# Fitting a minibinder to a helical face of DNA primase

The binder covered a mostly helical surface of a DNA primase from Clostridiaceae. Two stretches of the target formed this surface, with leucine, isoleucine, valine and phenylalanine side chains in the middle and charged ones around the rim. All structures and binding outcomes here came from computation, and none was measured.

Target sequence: MVNELIKEIKTRSNIIDVAKLVGINLNRANKCLCPFHSENTPSFSISEKKQIFKCFGCGETGDSITLVSKILNIKPYKAAQYINDSLALGLNLSKNKCKSEFKFPNKYKQKMLILEEFKRVENEIFILLSDYRRYLAEKNDDETAMMLEQIDYYLDIFIEGDERDKLQFLINNKKIINKLRMGGNYIE

Starting binder, 86 residues: QSFREWAKNLLRRLLNFIDDEIEEREDDGDDDKVERLREIRDEAKGLQKELDELEDDDDDDDDDSPVIIIMFSMWILFKEILEIIQ

Predicted complex (target, then binder):
Amino acid sequence: MVNELIKEIKTRSNIIDVAKLVGINLNRANKCLCPFHSENTPSFSISEKKQIFKCFGCGETGDSITLVSKILNIKPYKAAQYINDSLALGLNLSKNKCKSEFKFPNKYKQKMLILEEFKRVENEIFILLSDYRRYLAEKNDDETAMMLEQIDYYLDIFIEGDERDKLQFLINNKKIINKLRMGGNYIE
Amino acid sequence: QSFREWAKNLLRRLLNFIDDEIEEREDDGDDDKVERLREIRDEAKGLQKELDELEDDDDDDDDDSPVIIIMFSMWILFKEILEIIQ
Repeated sequence: MVNELIKEIKTRSNIIDVAKLVGINLNRANKCLCPFHSENTPSFSISEKKQIFKCFGCGETGDSITLVSKILNIKPYKAAQYINDSLALGLNLSKNKCKSEFKFPNKYKQKMLILEEFKRVENEIFILLSDYRRYLAEKNDDETAMMLEQIDYYLDIFIEGDERDKLQFLINNKKIINKLRMGGNYIE
Repeated sequence: QSFREWAKNLLRRLLNFIDDEIEEREDDGDDDKVERLREIRDEAKGLQKELDELEDDDDDDDDDSPVIIIMFSMWILFKEILEIIQ
């Protein structure tokens, strides 16, 4: 019974969609930073053909149910129920209703949600700086040439710097950040 | 959602996460980690006060830079928490 439902969940769901469900953002090659260990180079990979994940850095591997089970720190049956409910697959998993049991986030899910939000904040600032650089490049006058070099340095901080470097940049450059936010809205 | 609402929600999640970690470490009897986490919680509550004060002083969403700085300060605190609990 449970094994048959688990097989049906794997058949009716795509591990790519399941990965998105638990907050994993894959690049075009179906790779990202591993959620199970710390690294700076993407070694986590999903095979859509095989419906498995594999981290070549730490060796973690498994199917969609294993992925959810490990990410959310829940038993495989509860992971299967979570997938069924979240993707509206409509399978009857008649033991405990997983939707009720998963309403409160477990500790790992809360950690990953918080991490995702902070990465969104970094990405917003990077986009603002990148947009401002593009604007300055289009103006192409003597005043903007020096500003372009400075903006490139700031972009490098957000690519390569640690979190204290980023905070120090923000503290030292409050007026630039506010100007970037207001630039498009204020003039146009 | 505005950056202010985003920061408020993120800070609430961070404080809840800290409280859960403190409780777990108290159950484990790890007094050193509990003390370090309580210090971080106090810093996070300080950021909460800063965020609340910005709402009183600001001209409706004209300057998000103080909010963004607070969000990055929360990020530093979160990284410190992760180092303590691993």

Binder helix 1 lay along target residues K107 to E124, while helix 3 reached across to the stretch from E163 to R181. Mutations always refer to the binder, and residues numbered above 100 always belong to the target. Each mutant was made from the current lead and compared with it, beginning with the starting design.

## Around target I114

The first mutant was R13→Y, in helix 1, where the arginine had rested against I114. Predicted binding fell sharply, and the model could not place the binder with confidence. That one contact did not explain so large a loss.

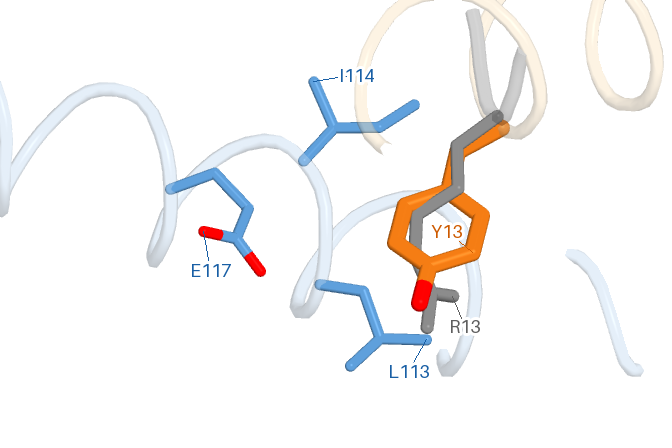
R13→Y near target L113, I114 and E117, with the old side chain in gray, the new one in orange and target residues in blue. The close-ups each come from a single predicted structure, whose polar contacts are dashed; some don't hold up in repeat predictions, and the text doesn't count them.

Consider E21→D/D61→S/F78→R/L82→M. E21 had formed a salt bridge with K107, and loop residue D61 had no stable partner. In helix 3, F78 had lain against K111, I114, L115 and F118, and L82 against K111. Computed binding was far worse, with no reliable pose. Putting a charge into F78's greasy site was a plausible cause, though it was not tested alone.

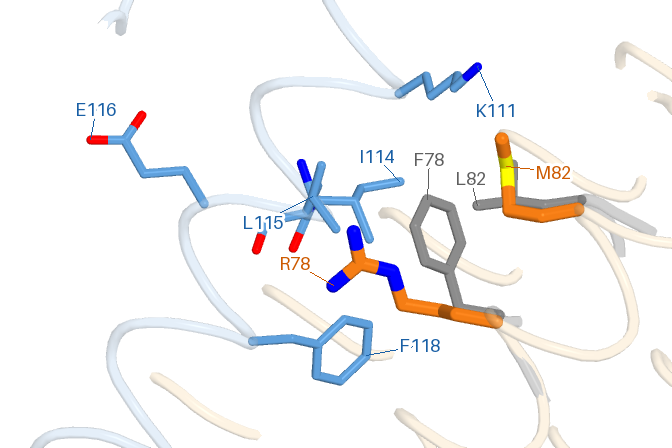
F78→R and L82→M near target K111, I114, L115 and F118.

L10→M/F78→W/E80→Q/L82→I changed F78 and L82 again, along with L10, which had touched I114, E117 and F118, and E80, which had paired with R164. The model suggested that this set greatly hindered recognition, and it found no dependable pose. Altered hydrophobic shapes or the missing charge could have been responsible.

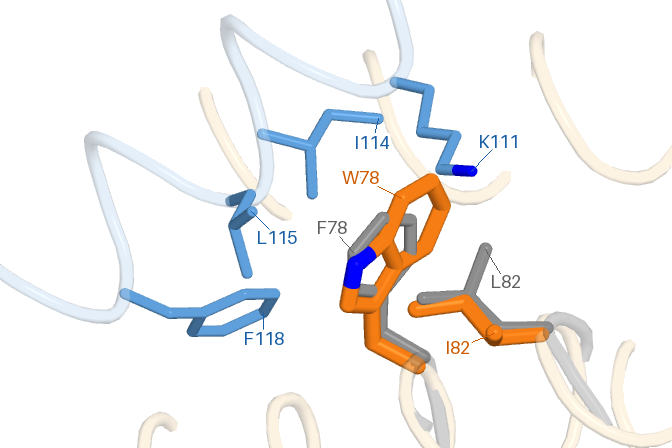
F78→W and L82→I near target K111, I114, L115 and F118.

## The centre, near target F118 and V121

F72→A removed a helix 3 ring that had contacted V121, E122, F158, K166 and L170. Predicted binding went down, and the pose became uncertain. In this background, alanine probably left too much space unfilled.

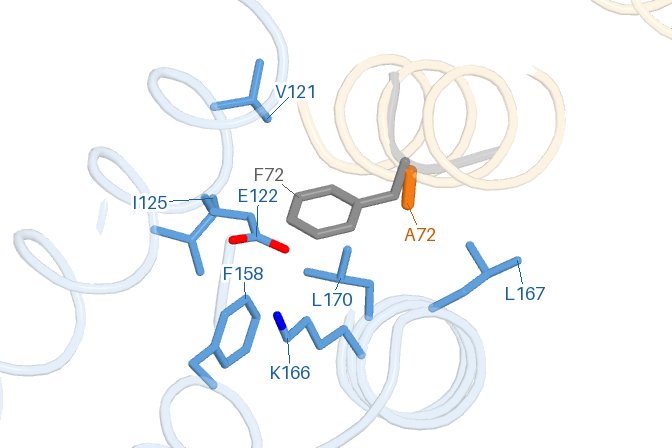
F72→A among target V121, E122, F158, K166 and L170.

Next came L14→S, at a helix 1 leucine that had only grazed I114. The mutation improved predicted binding, and this mutant became the current lead. The serine merely brushed I114 and F118, but contacts shifted elsewhere. R13 gained a salt bridge to E117 and the D64 backbone a hydrogen bond to N178, while a few packing contacts lapsed. The benefit was probably indirect, with the smaller residue letting the helices settle differently.

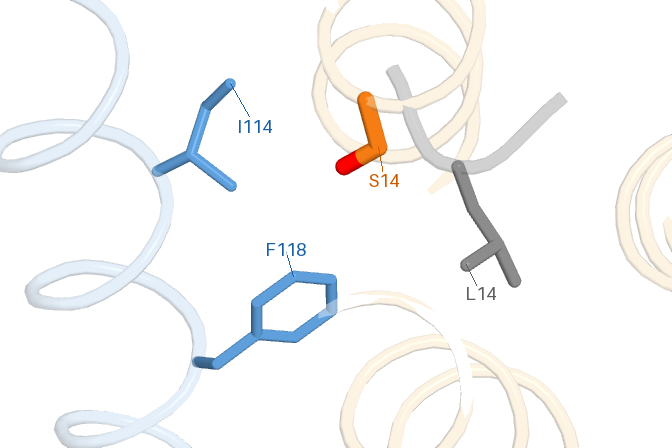
L14→S beside target I114 and F118.

S2→M/F17→Y/M71→I/F72→A altered both helices. S2 had lacked a steady contact, F17 had touched K107 and K111, M71 had met V121, and F72 had spanned V121, E122, K166 and L170. The model suggested enhanced recognition, and all four mutations were carried forward. M2 grazed E124, Y17 added I114, I71 stayed on V121, and A72 kept only L170. Binder F3 now reached E124, L128 and I177, although W6 lost its hold on E117. No single mutation could take the credit, but an alanine that had been unfavorable alone was tolerated in this company.

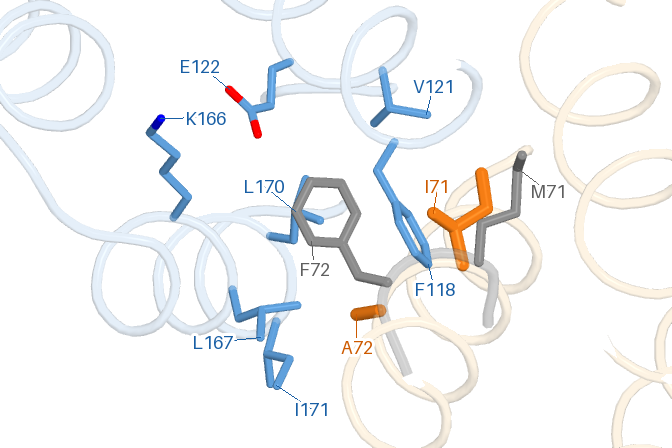
M71→I and F72→A near target F118, V121, E122 and L170.

## Helix 3 and the loop before it

K79→F replaced a lysine that had formed a salt bridge with E163. Predicted binding stayed about level, and the lead was unchanged. The ring still touched E163, while binder E24 switched from target K107 to target K78. The salt bridge at position 79 appeared dispensable.

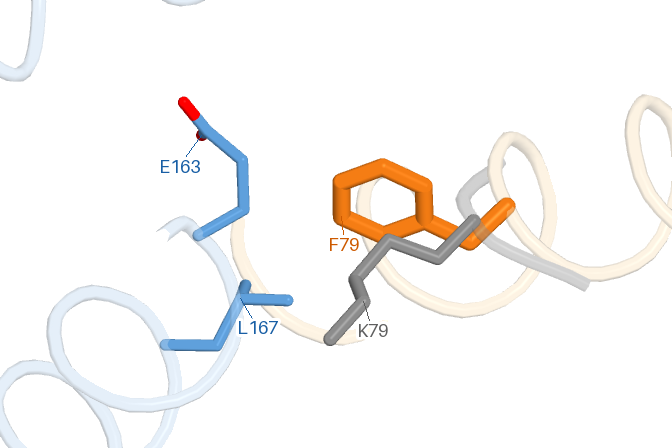
K79→F beside target E163 and L167.

Consider W75→F, at a tryptophan that had nestled among F118, E122, E163, L167 and L170 and hydrogen-bonded to E163. Computed binding dropped steeply, and no trustworthy pose emerged. Phenylalanine is smaller and lacks the indole NH, so reduced packing, the missing hydrogen bond or both may have mattered.

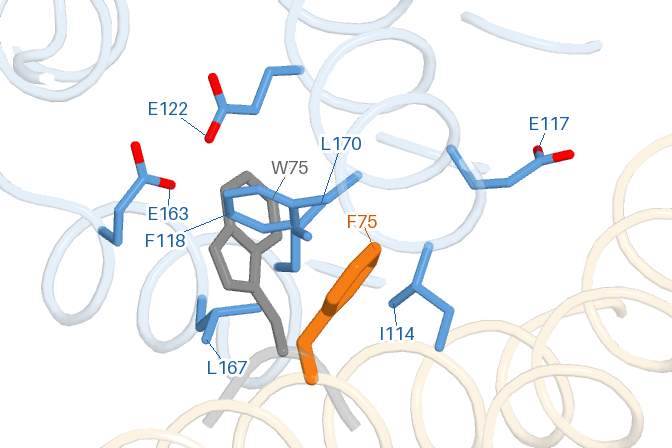
W75→F among target F118, E122, E163, L167 and L170.

I69→T put a polar group where isoleucine had leaned on I171 and K174. The model suggested little effect on recognition, and the mutation was not kept. Threonine only skimmed K174, implying that the original packing contributed little.

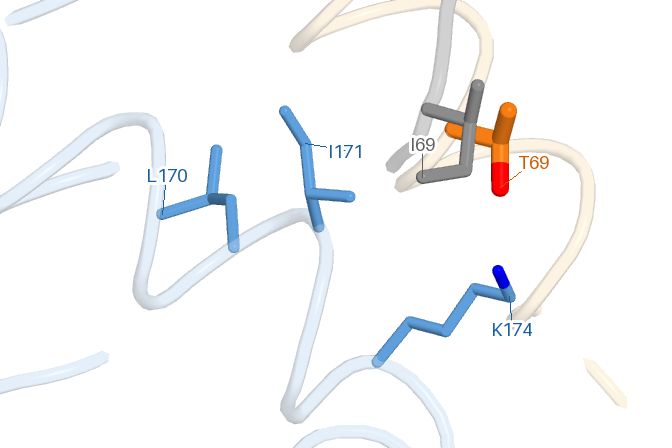
I69→T near target L170, I171 and K174.

I71→M restored the starting residue at a position that touched V121. Predicted binding was far below the current lead's. Methionine still met V121, and some earlier contacts returned, but F3 lost E124, L128 and I177. The compact, branched isoleucine seemed to support a pose that brought F3 onto the target.

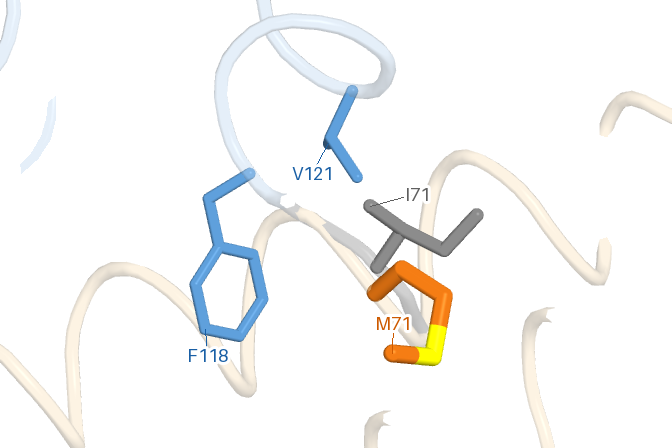
I71→M beside target F118 and V121.

Then came D63→Q, in the loop, where the aspartate had hydrogen-bonded to N178. This greatly worsened modelled binding and left the pose unresolved. Glutamine can also hydrogen-bond, so aspartate's shorter reach or its charge near target R181 may have been what counted.

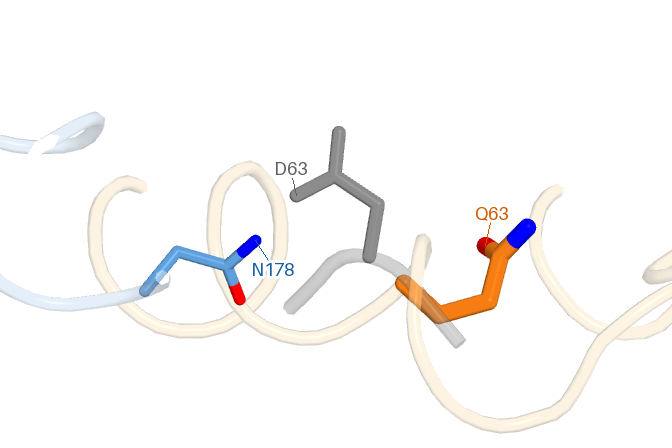
D63→Q beside target N178.

In E24→Y/D64→E/A72→L/Q86→L, the old E24 had paired with K107, D64 had engaged N178 and R181, A72 had touched L170, and Q86 had no regular partner. The model suggested much poorer recognition and gave no convincing pose. Disturbed salt bridges or crowding at position 72 were possible reasons, which this mutant could not separate.

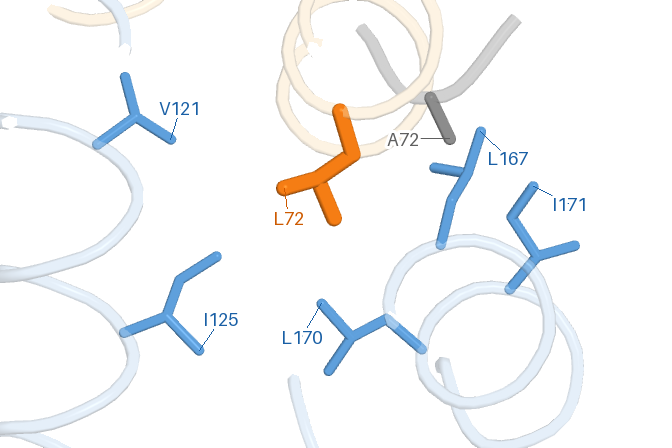
A72→L near target V121, I125, L167 and L170.

## Helix 1 along target L113 to E124

W6→S removed a large ring that had covered R120, V121 and E124. Predicted binding went up, making this mutant the current lead. The serine hydrogen-bonded to E117, M2 gained R120, and F3 gained V121 and I125. The tryptophan had probably occupied space that its neighbors could use better.

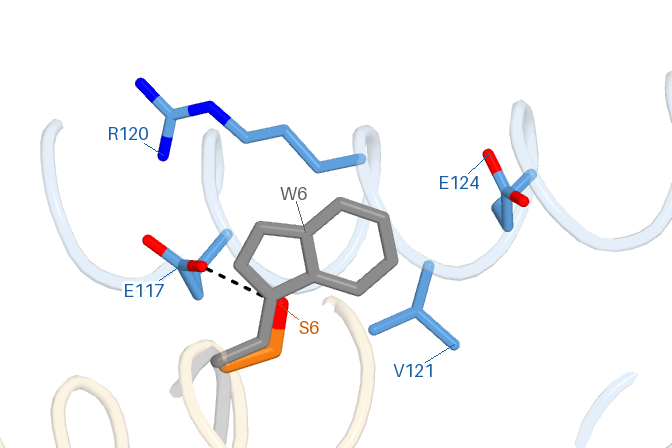
W6→S near target E117, R120, V121 and E124.

Consider R13→Y/R25→A/I71→K/L82→F. R13 had rested on L113 and I114, R25 had no lasting contact, I71 had touched V121, and L82 had touched K111. Computed binding worsened, and the binder shifted. Y13 added E117, F82 moved to a patch including L115, F118 and L167, and K71 left V121 to graze K174. F3 lost its packing on E124 and I125. A charge at hydrophobic position 71 may have driven the shift, but it was not isolated.

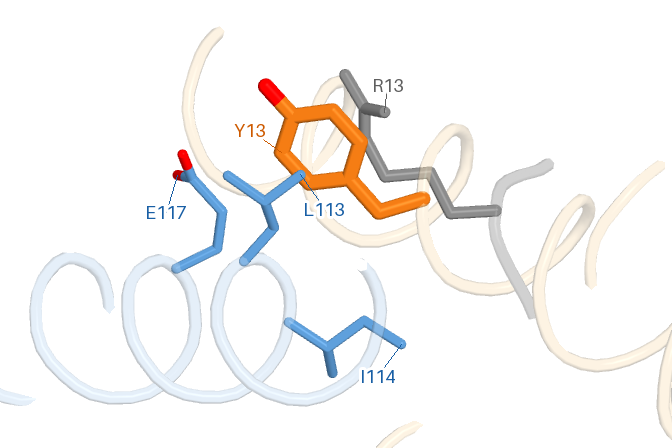
R13→Y, one of this mutant's mutations, near target L113, I114 and E117.

R13→Y was then made alone, again replacing the arginine on L113 and I114. The model suggested essentially unchanged recognition, and the arginine stayed. Tyrosine kept both contacts. The same mutation had been very costly in the starting design, so its effect apparently depended on the rest of the interface.

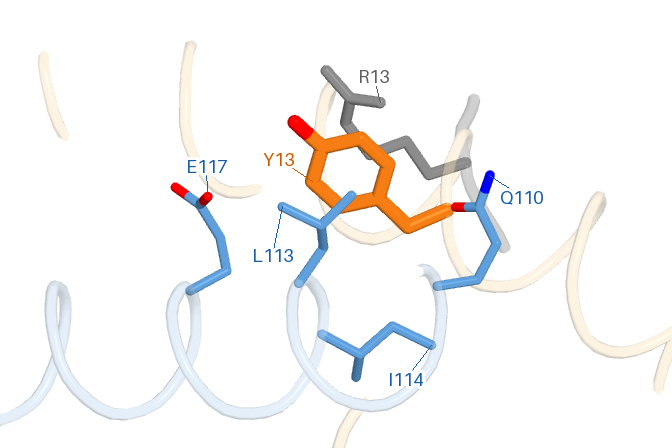
R13→Y near target Q110, L113, I114 and E117.

M2→E/L10→I/R13→K/S65→T changed M2 on R120 and E124, L10 on E117 and F118, R13 on L113 and I114, and helix 3's S65 on K174. Predicted binding fell far below the current lead's. I10 and T65 kept their partners, and K13 traded L113 for a salt bridge with E117. However, E2 sat near the like-charged E124, S6 lost E117, and F3 lost I177. Repulsion and the lost hydrogen bond were plausible contributors.

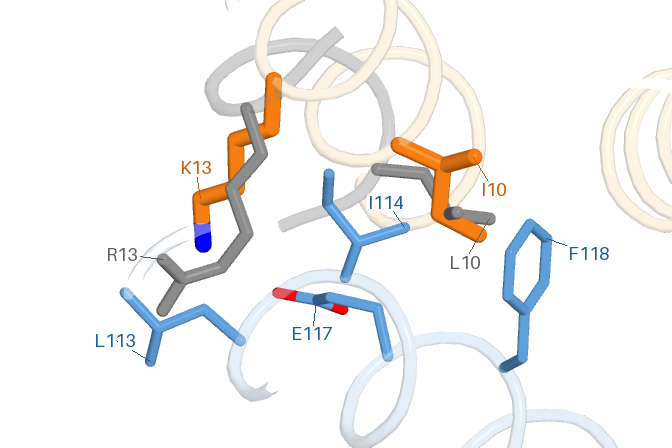
L10→I and R13→K near target L113, I114, E117 and F118.

## Helix 3 along target L167 to N178

Next was I76→M, where the isoleucine had contacted L167. It left predicted binding much as it was and was not adopted. Methionine touched both L167 and I171, suggesting that either hydrophobic side chain would serve.

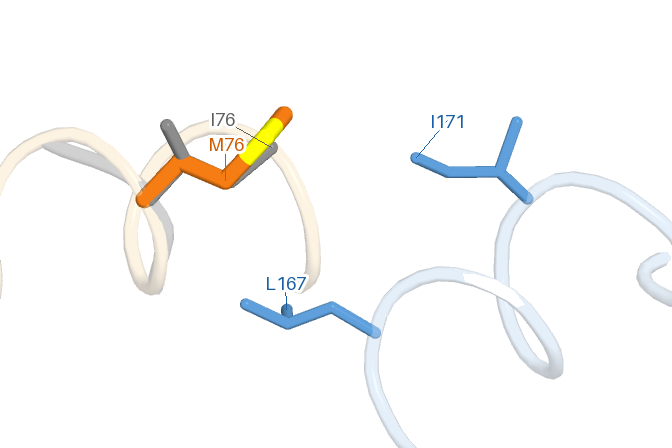
I76→M beside target L167 and I171.

S65→E lengthened and charged a residue that had lain against K174. The model suggested no real change in recognition, so the serine remained. Glutamate touched K175 and N178 instead but formed no salt bridge, which may explain why the charge brought no gain.

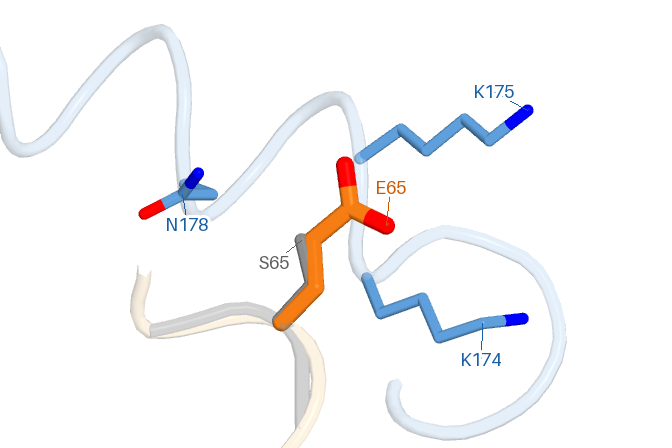
S65→E near target K174, K175 and N178.

## What this surface asks of a binder

The best design carried S2→M/W6→S/L14→S/F17→Y/M71→I/F72→A. Its predicted binding was far better than the starting design's, and its interface was modelled with confidence.

Final binder: QMFRESAKNLLRRSLNYIDDEIEEREDDGDDDKVERLREIRDEAKGLQKELDELEDDDDDDDDDSPVIIIIASMWILFKEILEIIQ

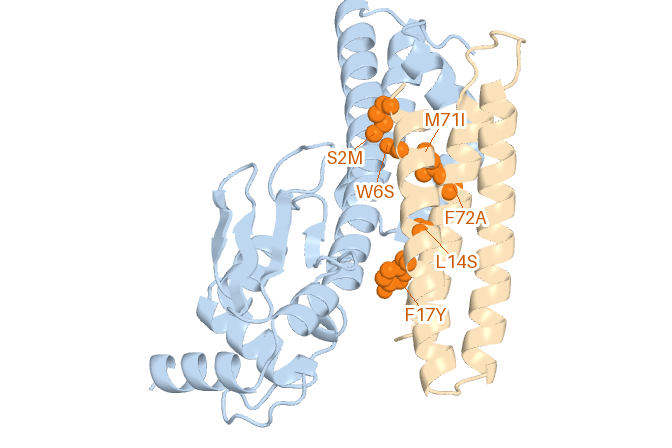
The whole final complex, with the target in pale blue, the binder in pale orange and side chains that differ from the start as orange spheres.

The predictions favored a hydrophobic centre with tryptophan at binder position 75, against F118 and L167, and isoleucine at 71, against V121. L10 and F78 also lay on F118, although neither was changed alone. At the start of helix 1, the predictions favored a small polar residue at 6 that bonded to E117 and seemed to leave room for F3 on V121, I125 and I177. Serine was preferred to leucine at 14, while alanine at 72 was tolerated only alongside other changes.

At the rim, the favored design placed E21 and E24 by target K107, and the acidic run D62 to D64 by N178 and R181. Of these, only D63 was tested alone, and it was sensitive. Positions 65, 69, 76 and 79 accepted the substitutions tried.

The predictions argued against shrinking W75, returning methionine to 71, or replacing D63 with glutamine. With less certainty, since these came in combinations, they also argued against positive charges at 71 and 78 and an acidic residue beside target E124.